# Substitutions in an antibody Fv against a Shigella PTS EIIB domain

The target was the EIIB type-1 domain of the N-acetylmuramic acid-specific EIIBC component of the phosphotransferase system (PTS) from *Shigella dysenteriae* serotype 1. Its binding site combined helical surfaces, adjoining loops and a short stretch of strand.

Target sequence: MAKEISSELLNTILTRVGGPGNIASCGNCMTRLRLGVHDSSLVDPNIKTLEGVKGVILTSDQVQVVFGPGKAHRATKAMSELLGEAPVQ

Starting heavy and light variable domains: VH: QVQLVQSGAEVKKPGSSVKVSCKASGGAIYLAKVHWVRQAPGQGLEWMGGILQFPGKLDYNQRFKGRVTITADESTSTAYMELSSLRSEDTAVYYCARGQIRSYPDAGMVYWGQGTLVTVSS VL: DIVMTQTPLSLSVTPGQPASISCRSSQSLLDSKGYTYLHWYLQKPGQSPQLLIYFVSNRASGVPDRFSGSGSGTDFTLKISRVEAEDVGVYYCMQHLQLPPTFGQGTKLEIK

Predicted structure:
Amino acid sequence: MAKEISSELLNTILTRVGGPGNIASCGNCMTRLRLGVHDSSLVDPNIKTLEGVKGVILTSDQVQVVFGPGKAHRATKAMSELLGEAPVQ
Amino acid sequence: QVQLVQSGAEVKKPGSSVKVSCKASGGAIYLAKVHWVRQAPGQGLEWMGGILQFPGKLDYNQRFKGRVTITADESTSTAYMELSSLRSEDTAVYYCARGQIRSYPDAGMVYWGQGTLVTVSS
Amino acid sequence: DIVMTQTPLSLSVTPGQPASISCRSSQSLLDSKGYTYLHWYLQKPGQSPQLLIYFVSNRASGVPDRFSGSGSGTDFTLKISRVEAEDVGVYYCMQHLQLPPTFGQGTKLEIK
């Protein structure tokens, strides 16, 4: 199976965090995708089993998706590329 | 730069339907809310509805309930608005508009298409 | 629906002179987090609307600083400190605190 991050996984994460507009920051540590959120009430805490997700940690201003080493970095890169937006003109 | 390009002008008979497309470049159509706004000749602006694919929100102006269908196609970065049971009063320019992807709170309609004239006449 | 009422509906201004457009909403546009969902658009002749001011007072990118917005609650004002020929068009206020988003009737700005 390919180790790339699927669009289905990214789209599910986007849905569970309340959409791209709710994401204040996107980064990772060694094992986790770390998404800062503007409004934690929009976050669905029941992130069901997703391919390659070992767990989800919710804080007052972050959603952390546990992947494990290597995959966390790839997920962060894929999400950051997806969330890149054209400059406001 | 985000650009929204709409389909060309249409002439329709009363009772028919029209489907207007809105294709985005420079940013994905589906990652921010897409709005549809119309403007009858010499008149003001009227919001028709909008779609936000993630988390999946679809809103219509109740004035058009049952006649407007809004969709988006992720693979082509294109949104669509279909207006059915057309009447002469539906003659207007139809605009699509998109918000910013990472804007909080949402500032509404930031990028606008060029507009699509739909003329309904017998 | 929140009704947006603009005054005046038409405005004729000598170049270099100030202009002021009022917008009143039928209910407060302030949300629980302190944001006021009032925006201004300009539609130049033959063009699509363009965002001018968002959240009452923030100028959109590329908008000259002669444009300013102010107000709170239900009463809002767009000011142009010195009108130029390129400012002609129809100005709309818009709210999107509640569905459906609604626009004012428009204020047509012309040069004398």

Residues were numbered sequentially along each chain, not by an antibody convention. All structures and changes in binding were computed, not measured.

## The heavy-chain loops and the light-chain edge

The first variant combined heavy S103D and Y104T and was far inferior to the start by the score. Heavy Y104 had packed against target H38 and D39, while heavy S103 had only grazed target G21. Afterward, the Fv could not be placed reliably. Losing the ring, adding a charge or both may have been responsible.

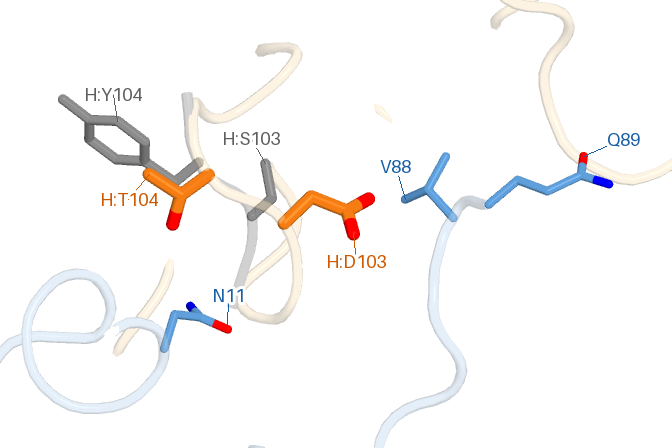
Heavy S103D and Y104T near target N11, V88 and Q89, with the old binder overlaid on the new pose (old side chains gray, new orange, target blue). In every panel, a dashed line is a polar contact in that particular model; the text follows the consensus of the predictions, so the two can differ.

Heavy P55D with I101T scored about level with the start. Heavy D55 gave up the proline's packing on target T15 and G18, but heavy T101 kept the backbone hydrogen bond to target G21, which needs no particular side chain. New contacts, including heavy Y30 with target N11, may have offset the losses.

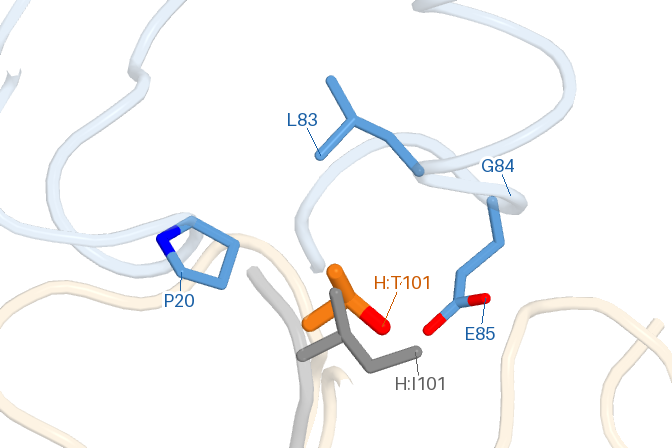
Heavy I101T beside target P20, L83, G84 and E85.

Light S61L also made little difference, and the start remained the working design. The serine had made no consistent contact, and the leucine merely brushed target V88. The salt bridge from light K33 to target D39 disappeared without an evident net cost.

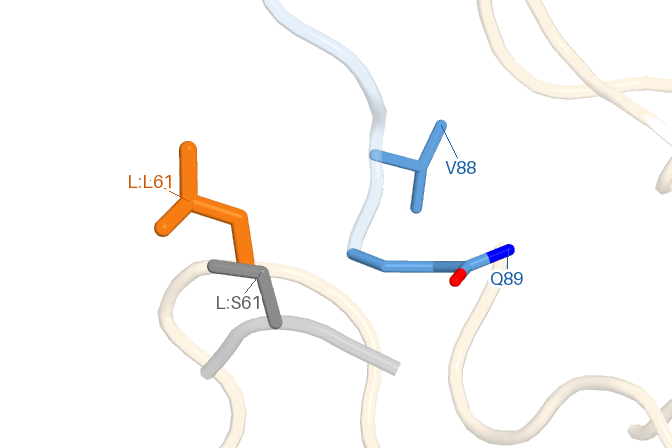
Light S61L beside target V88 and Q89.

## Heavy CDR2 and the surrounding loops

Heavy L52Y with F54L was superior by the score and became the working design. Where heavy L52 had lacked a steady contact, tyrosine packed on target P20 and hydrogen-bonded to the G21 backbone. Heavy L54 retained packing on target N11 and L14, reached P20 and made a backbone hydrogen bond to T15. Fuller coverage around target P20 plausibly helped, although this variant could not divide the credit.

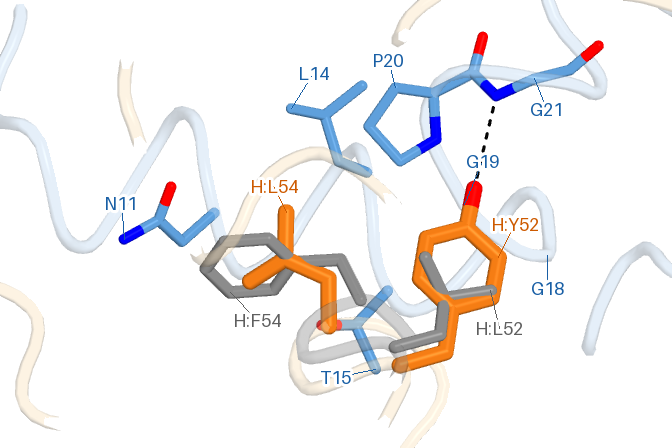
Heavy L52Y and F54L against target N11, L14, T15, P20 and G21.

Together, heavy K33E, L54F and A107G were inferior to the new working design. Heavy F54 lay against target N11, L14, T15, G19 and P20, while heavy L31 and Y52 lost their packing on P20. Heavy positions 33 and 107 made no steady target contact before or after, so any effect of the charge reversal or the more flexible glycine was probably indirect.

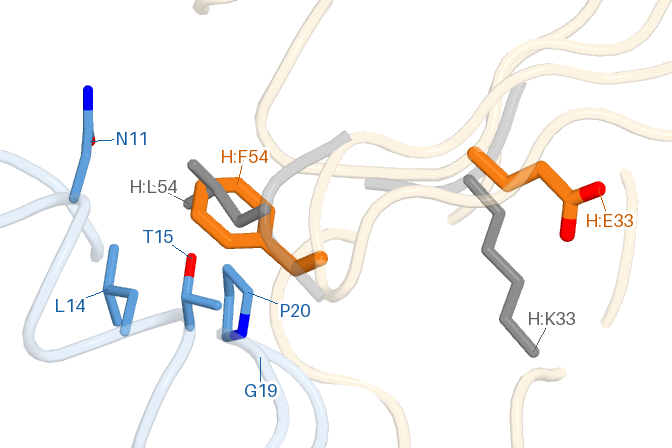
Heavy L54F and K33E, with target N11, L14, T15, G19 and P20.

Heavy Y111L left the score essentially unchanged and was not kept. Leucine could not reproduce the tyrosine's hydrogen bond to target E85, suggesting that this bond was dispensable.

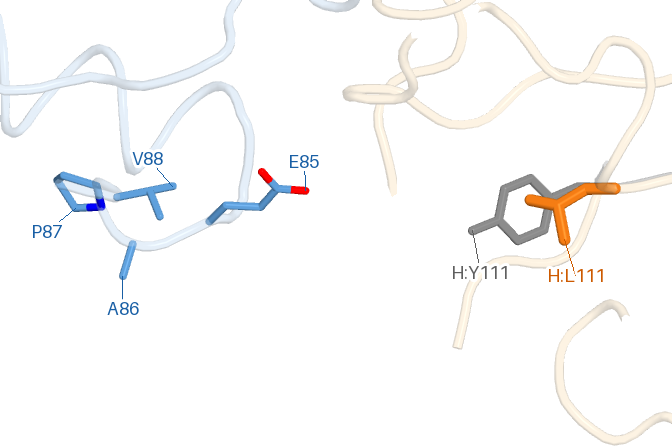
Heavy Y111L near target E85 through V88.

Heavy L54F alone was comparable to the working design, which retained leucine. The ring added packing on target T15 and G19, but the backbone bond to T15 was lost, as were the contacts of heavy Y52 with target P20 and G21. Either hydrophobic residue therefore seemed acceptable. This pointed to heavy L52Y for the earlier gain, though its contacts did not explain why, and to heavy K33E or A107G for the triple variant's decline.

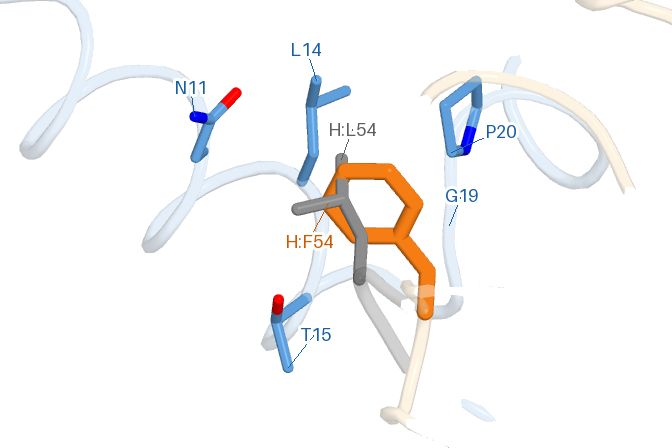
Heavy L54F against target N11, L14, T15, G19 and P20.

By the score, heavy L54T was inferior. Threonine still touched target L14 and P20 but lost the packing on N11 and the backbone bond to T15. Smaller and more polar, it probably filled this patch less well than leucine or phenylalanine.

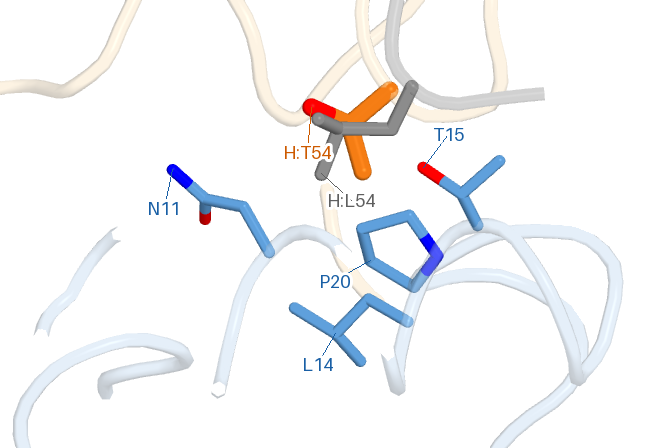
Heavy L54T beside target N11, L14, T15 and P20.

## Heavy CDR3 with CDR1 and CDR2

A variant carrying heavy R98T, Y104T and Y111M was far inferior. Heavy R98 had formed a salt bridge with target E85, heavy Y111 had hydrogen-bonded to the same glutamate, and heavy Y104 had covered target H38 and D39. No dependable binding geometry emerged. Both variants containing Y104T had now behaved this way, which cast suspicion on that substitution without isolating it.

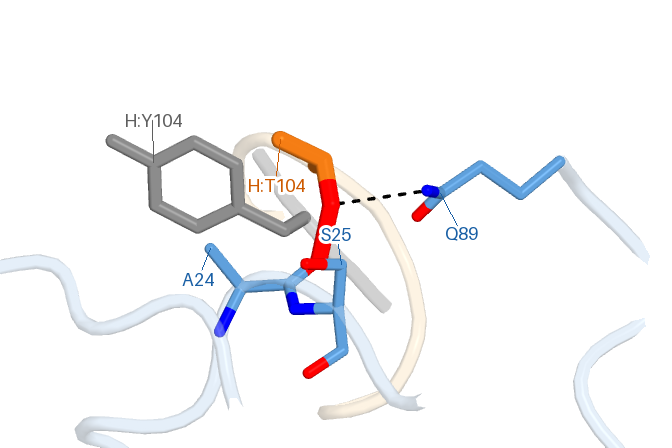
Heavy Y104T near target A24, S25 and Q89, with the old binder overlaid on the new pose.

Pairing heavy P55K with Y104R gave an inferior score. Lysine lost the proline's contacts with target G18 and G19, while arginine kept packing on target H38 and formed a salt bridge with D39. Heavy L31 and Y52 also withdrew from target P20. The new charge pair apparently did not compensate for the lost packing.

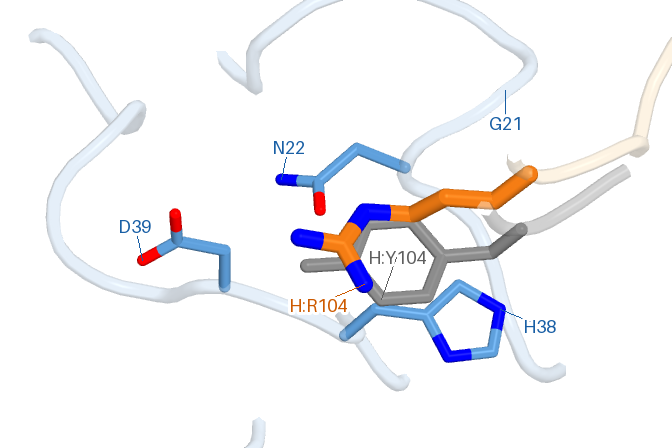
Heavy Y104R beside target G21, N22, H38 and D39.

Heavy Y30R, L54F and D106P were likewise inferior as a set. Heavy R30 preserved a hydrogen bond to target N11 but lacked the tyrosine's packing there, and heavy F54 made the same contacts as when tested alone. Heavy position 106 had no steady contact in either form. Since L54F alone had been neutral, the lost tyrosine ring or a proline-constrained loop was the likelier cause.

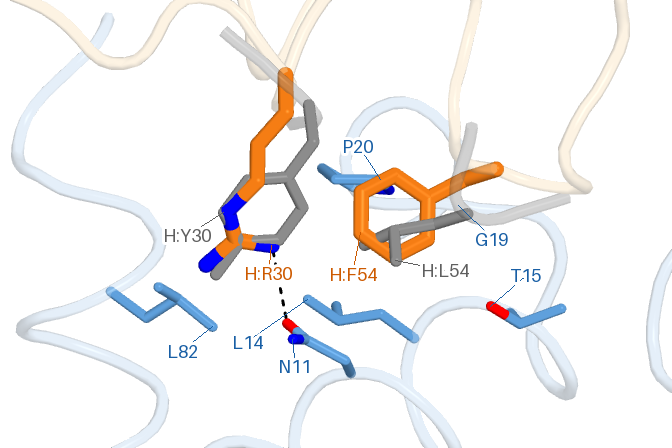
Heavy Y30R and L54F, with target N11, L14, T15, P20 and L82.

The combination of heavy P55F, Q100R and A107K was far superior by the score and became the working design. Heavy F55 covered target T15 as well as G18 and G19, where the absence of side chains can let a ring lie close to the backbone. Heavy Q100 had only skimmed target V88, whereas arginine packed there, formed a salt bridge with E85 and hydrogen-bonded to the A86 backbone. Heavy K107 reached target V88, which alanine had not. Any of the three could have contributed.

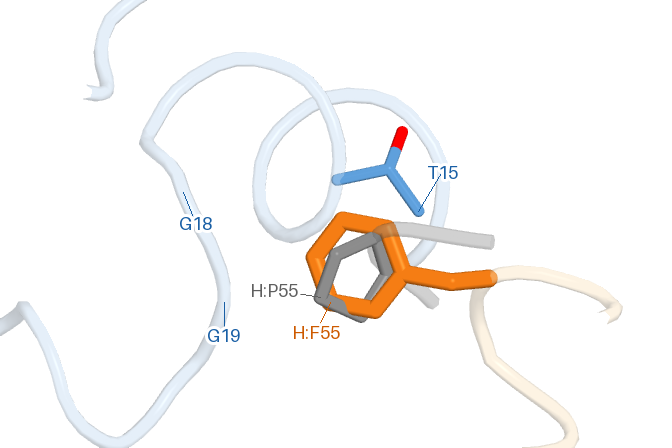
Heavy P55F against target T15, G18 and G19.

## Heavy CDR3 and the target's C-terminal region

The single substitution heavy R102Y was far inferior. Arginine had hydrogen-bonded to the backbone of target I23 and A24 while packing on L83 and P87. Tyrosine kept that packing and added target P20, but bonded to the L83 backbone instead. The site thus seemed to favor a positively charged guanidinium group, which can donate several hydrogen bonds, over additional aromatic surface.

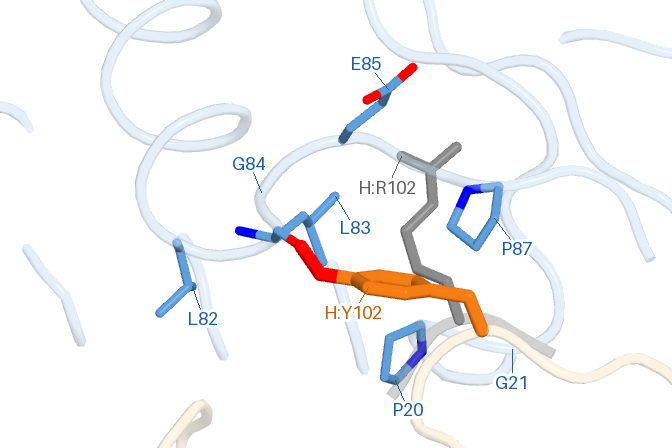
Heavy R102Y among target P20, G21, L83, E85 and P87.

Heavy R100Q was slightly superior and was carried forward. The restored glutamine made no steady contact, giving up the arginine's interactions with target E85, A86 and V88, so the contacts did not explain the small gain. The result did suggest that the preceding large advance had come from heavy P55F, A107K or both.

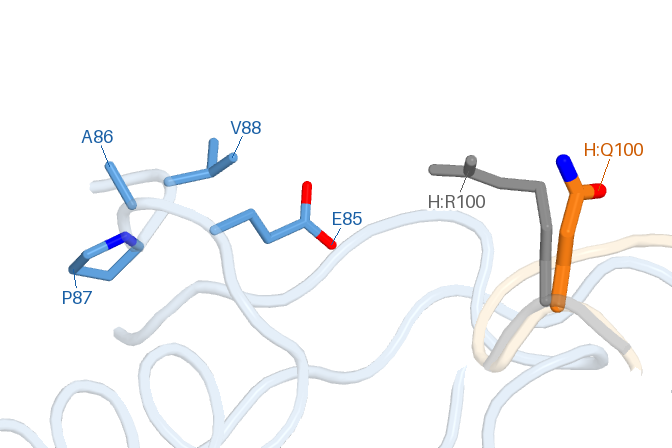
Heavy R100Q near target E85, A86, P87 and V88.

## The flanks of the site

Heavy Y30R with light H96N scored as inferior to the working design. Heavy Y30 had both packed on and hydrogen-bonded to target N11, which arginine scarcely reached. Light position 96 had no consistent target contact before or after. This second decline with Y30R supported a preference for tyrosine, although an indirect effect of the light-chain substitution remained possible.

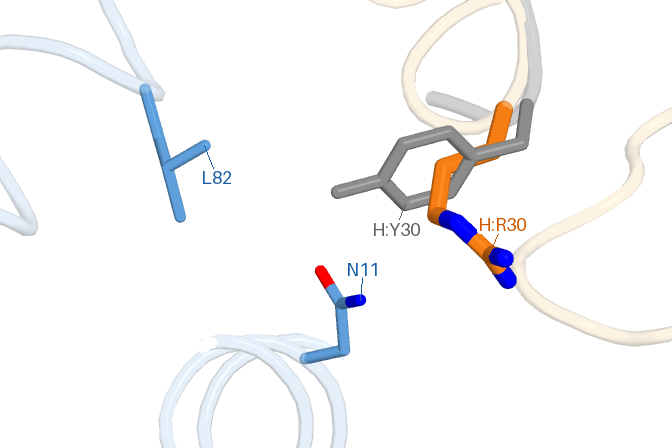
Heavy Y30R beside target N11 and L82.

Heavy F55L, Q100E and Y104F together were roughly equal to the working design and were not adopted. Heavy L55 still covered target T15, G18 and G19, and heavy position 100 remained disengaged. Heavy F104 lost the hydrogen bond to target D39 but packed on G21, H38 and D39, suggesting that the ring mattered more than its hydroxyl.

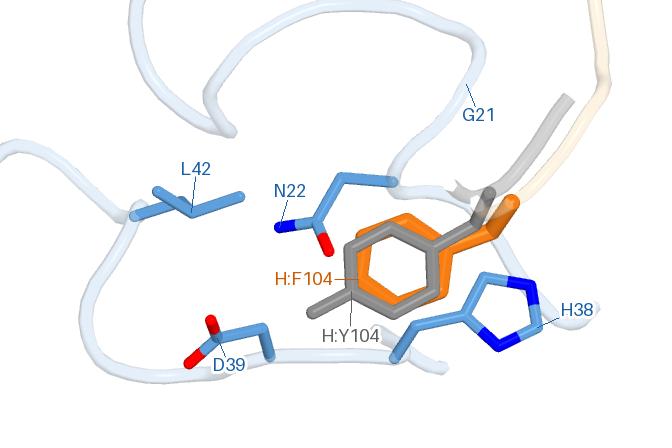
Heavy Y104F beside target G21, H38, D39 and L42.

## The whole interface

The best design carried heavy L52Y, F54L, P55F and A107K, with the light chain unchanged. It was far superior to the start by the score, and its interface was predicted with confidence.

Final sequences: VH: QVQLVQSGAEVKKPGSSVKVSCKASGGAIYLAKVHWVRQAPGQGLEWMGGIYQLFGKLDYNQRFKGRVTITADESTSTAYMELSSLRSEDTAVYYCARGQIRSYPDKGMVYWGQGTLVTVSS VL: DIVMTQTPLSLSVTPGQPASISCRSSQSLLDSKGYTYLHWYLQKPGQSPQLLIYFVSNRASGVPDRFSGSGSGTDFTLKISRVEAEDVGVYYCMQHLQLPPTFGQGTKLEIK

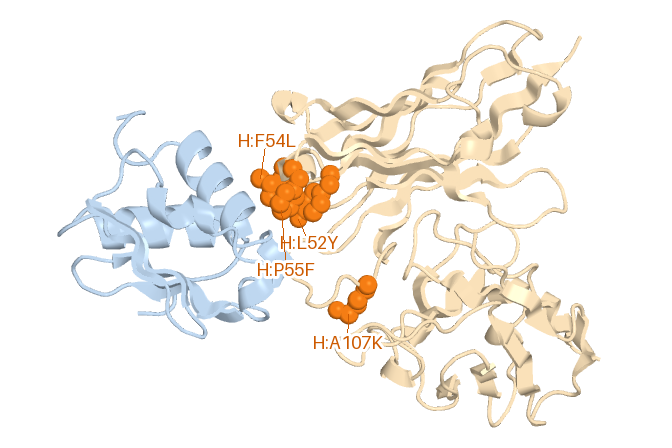
The final complex, with the target pale blue, the binder pale orange and side chains that differ from the start as orange spheres.

The predictions favored hydrophobic coverage from heavy CDR2. Leucine or phenylalanine suited both heavy position 54, against target N11, L14 and P20, and heavy position 55, over target T15, G18 and G19. Heavy Y30 engaged target N11, and heavy L31 packed on target P20 and L82. Heavy Y52 and K107 arrived with gains, but neither was among the final interface's steady contacts, so their roles remained uncertain.

In heavy CDR3, the clearest predicted preference was for arginine at 102, which in the final model bonded to the target I23 backbone, packed on L83 and paired with E85. Heavy I101 supplied a backbone bond to target G21. An aromatic ring at heavy 104 suited target H38 and D39, with light K33 forming a salt bridge to the latter.

The predictions argued against tyrosine at heavy 102 and threonine at heavy 54. Less directly, they disfavored threonine at heavy 104 and arginine at heavy 30. Added salt bridges were no reliable guide to better predicted binding, which more often accompanied preserved backbone hydrogen bonds and close packing.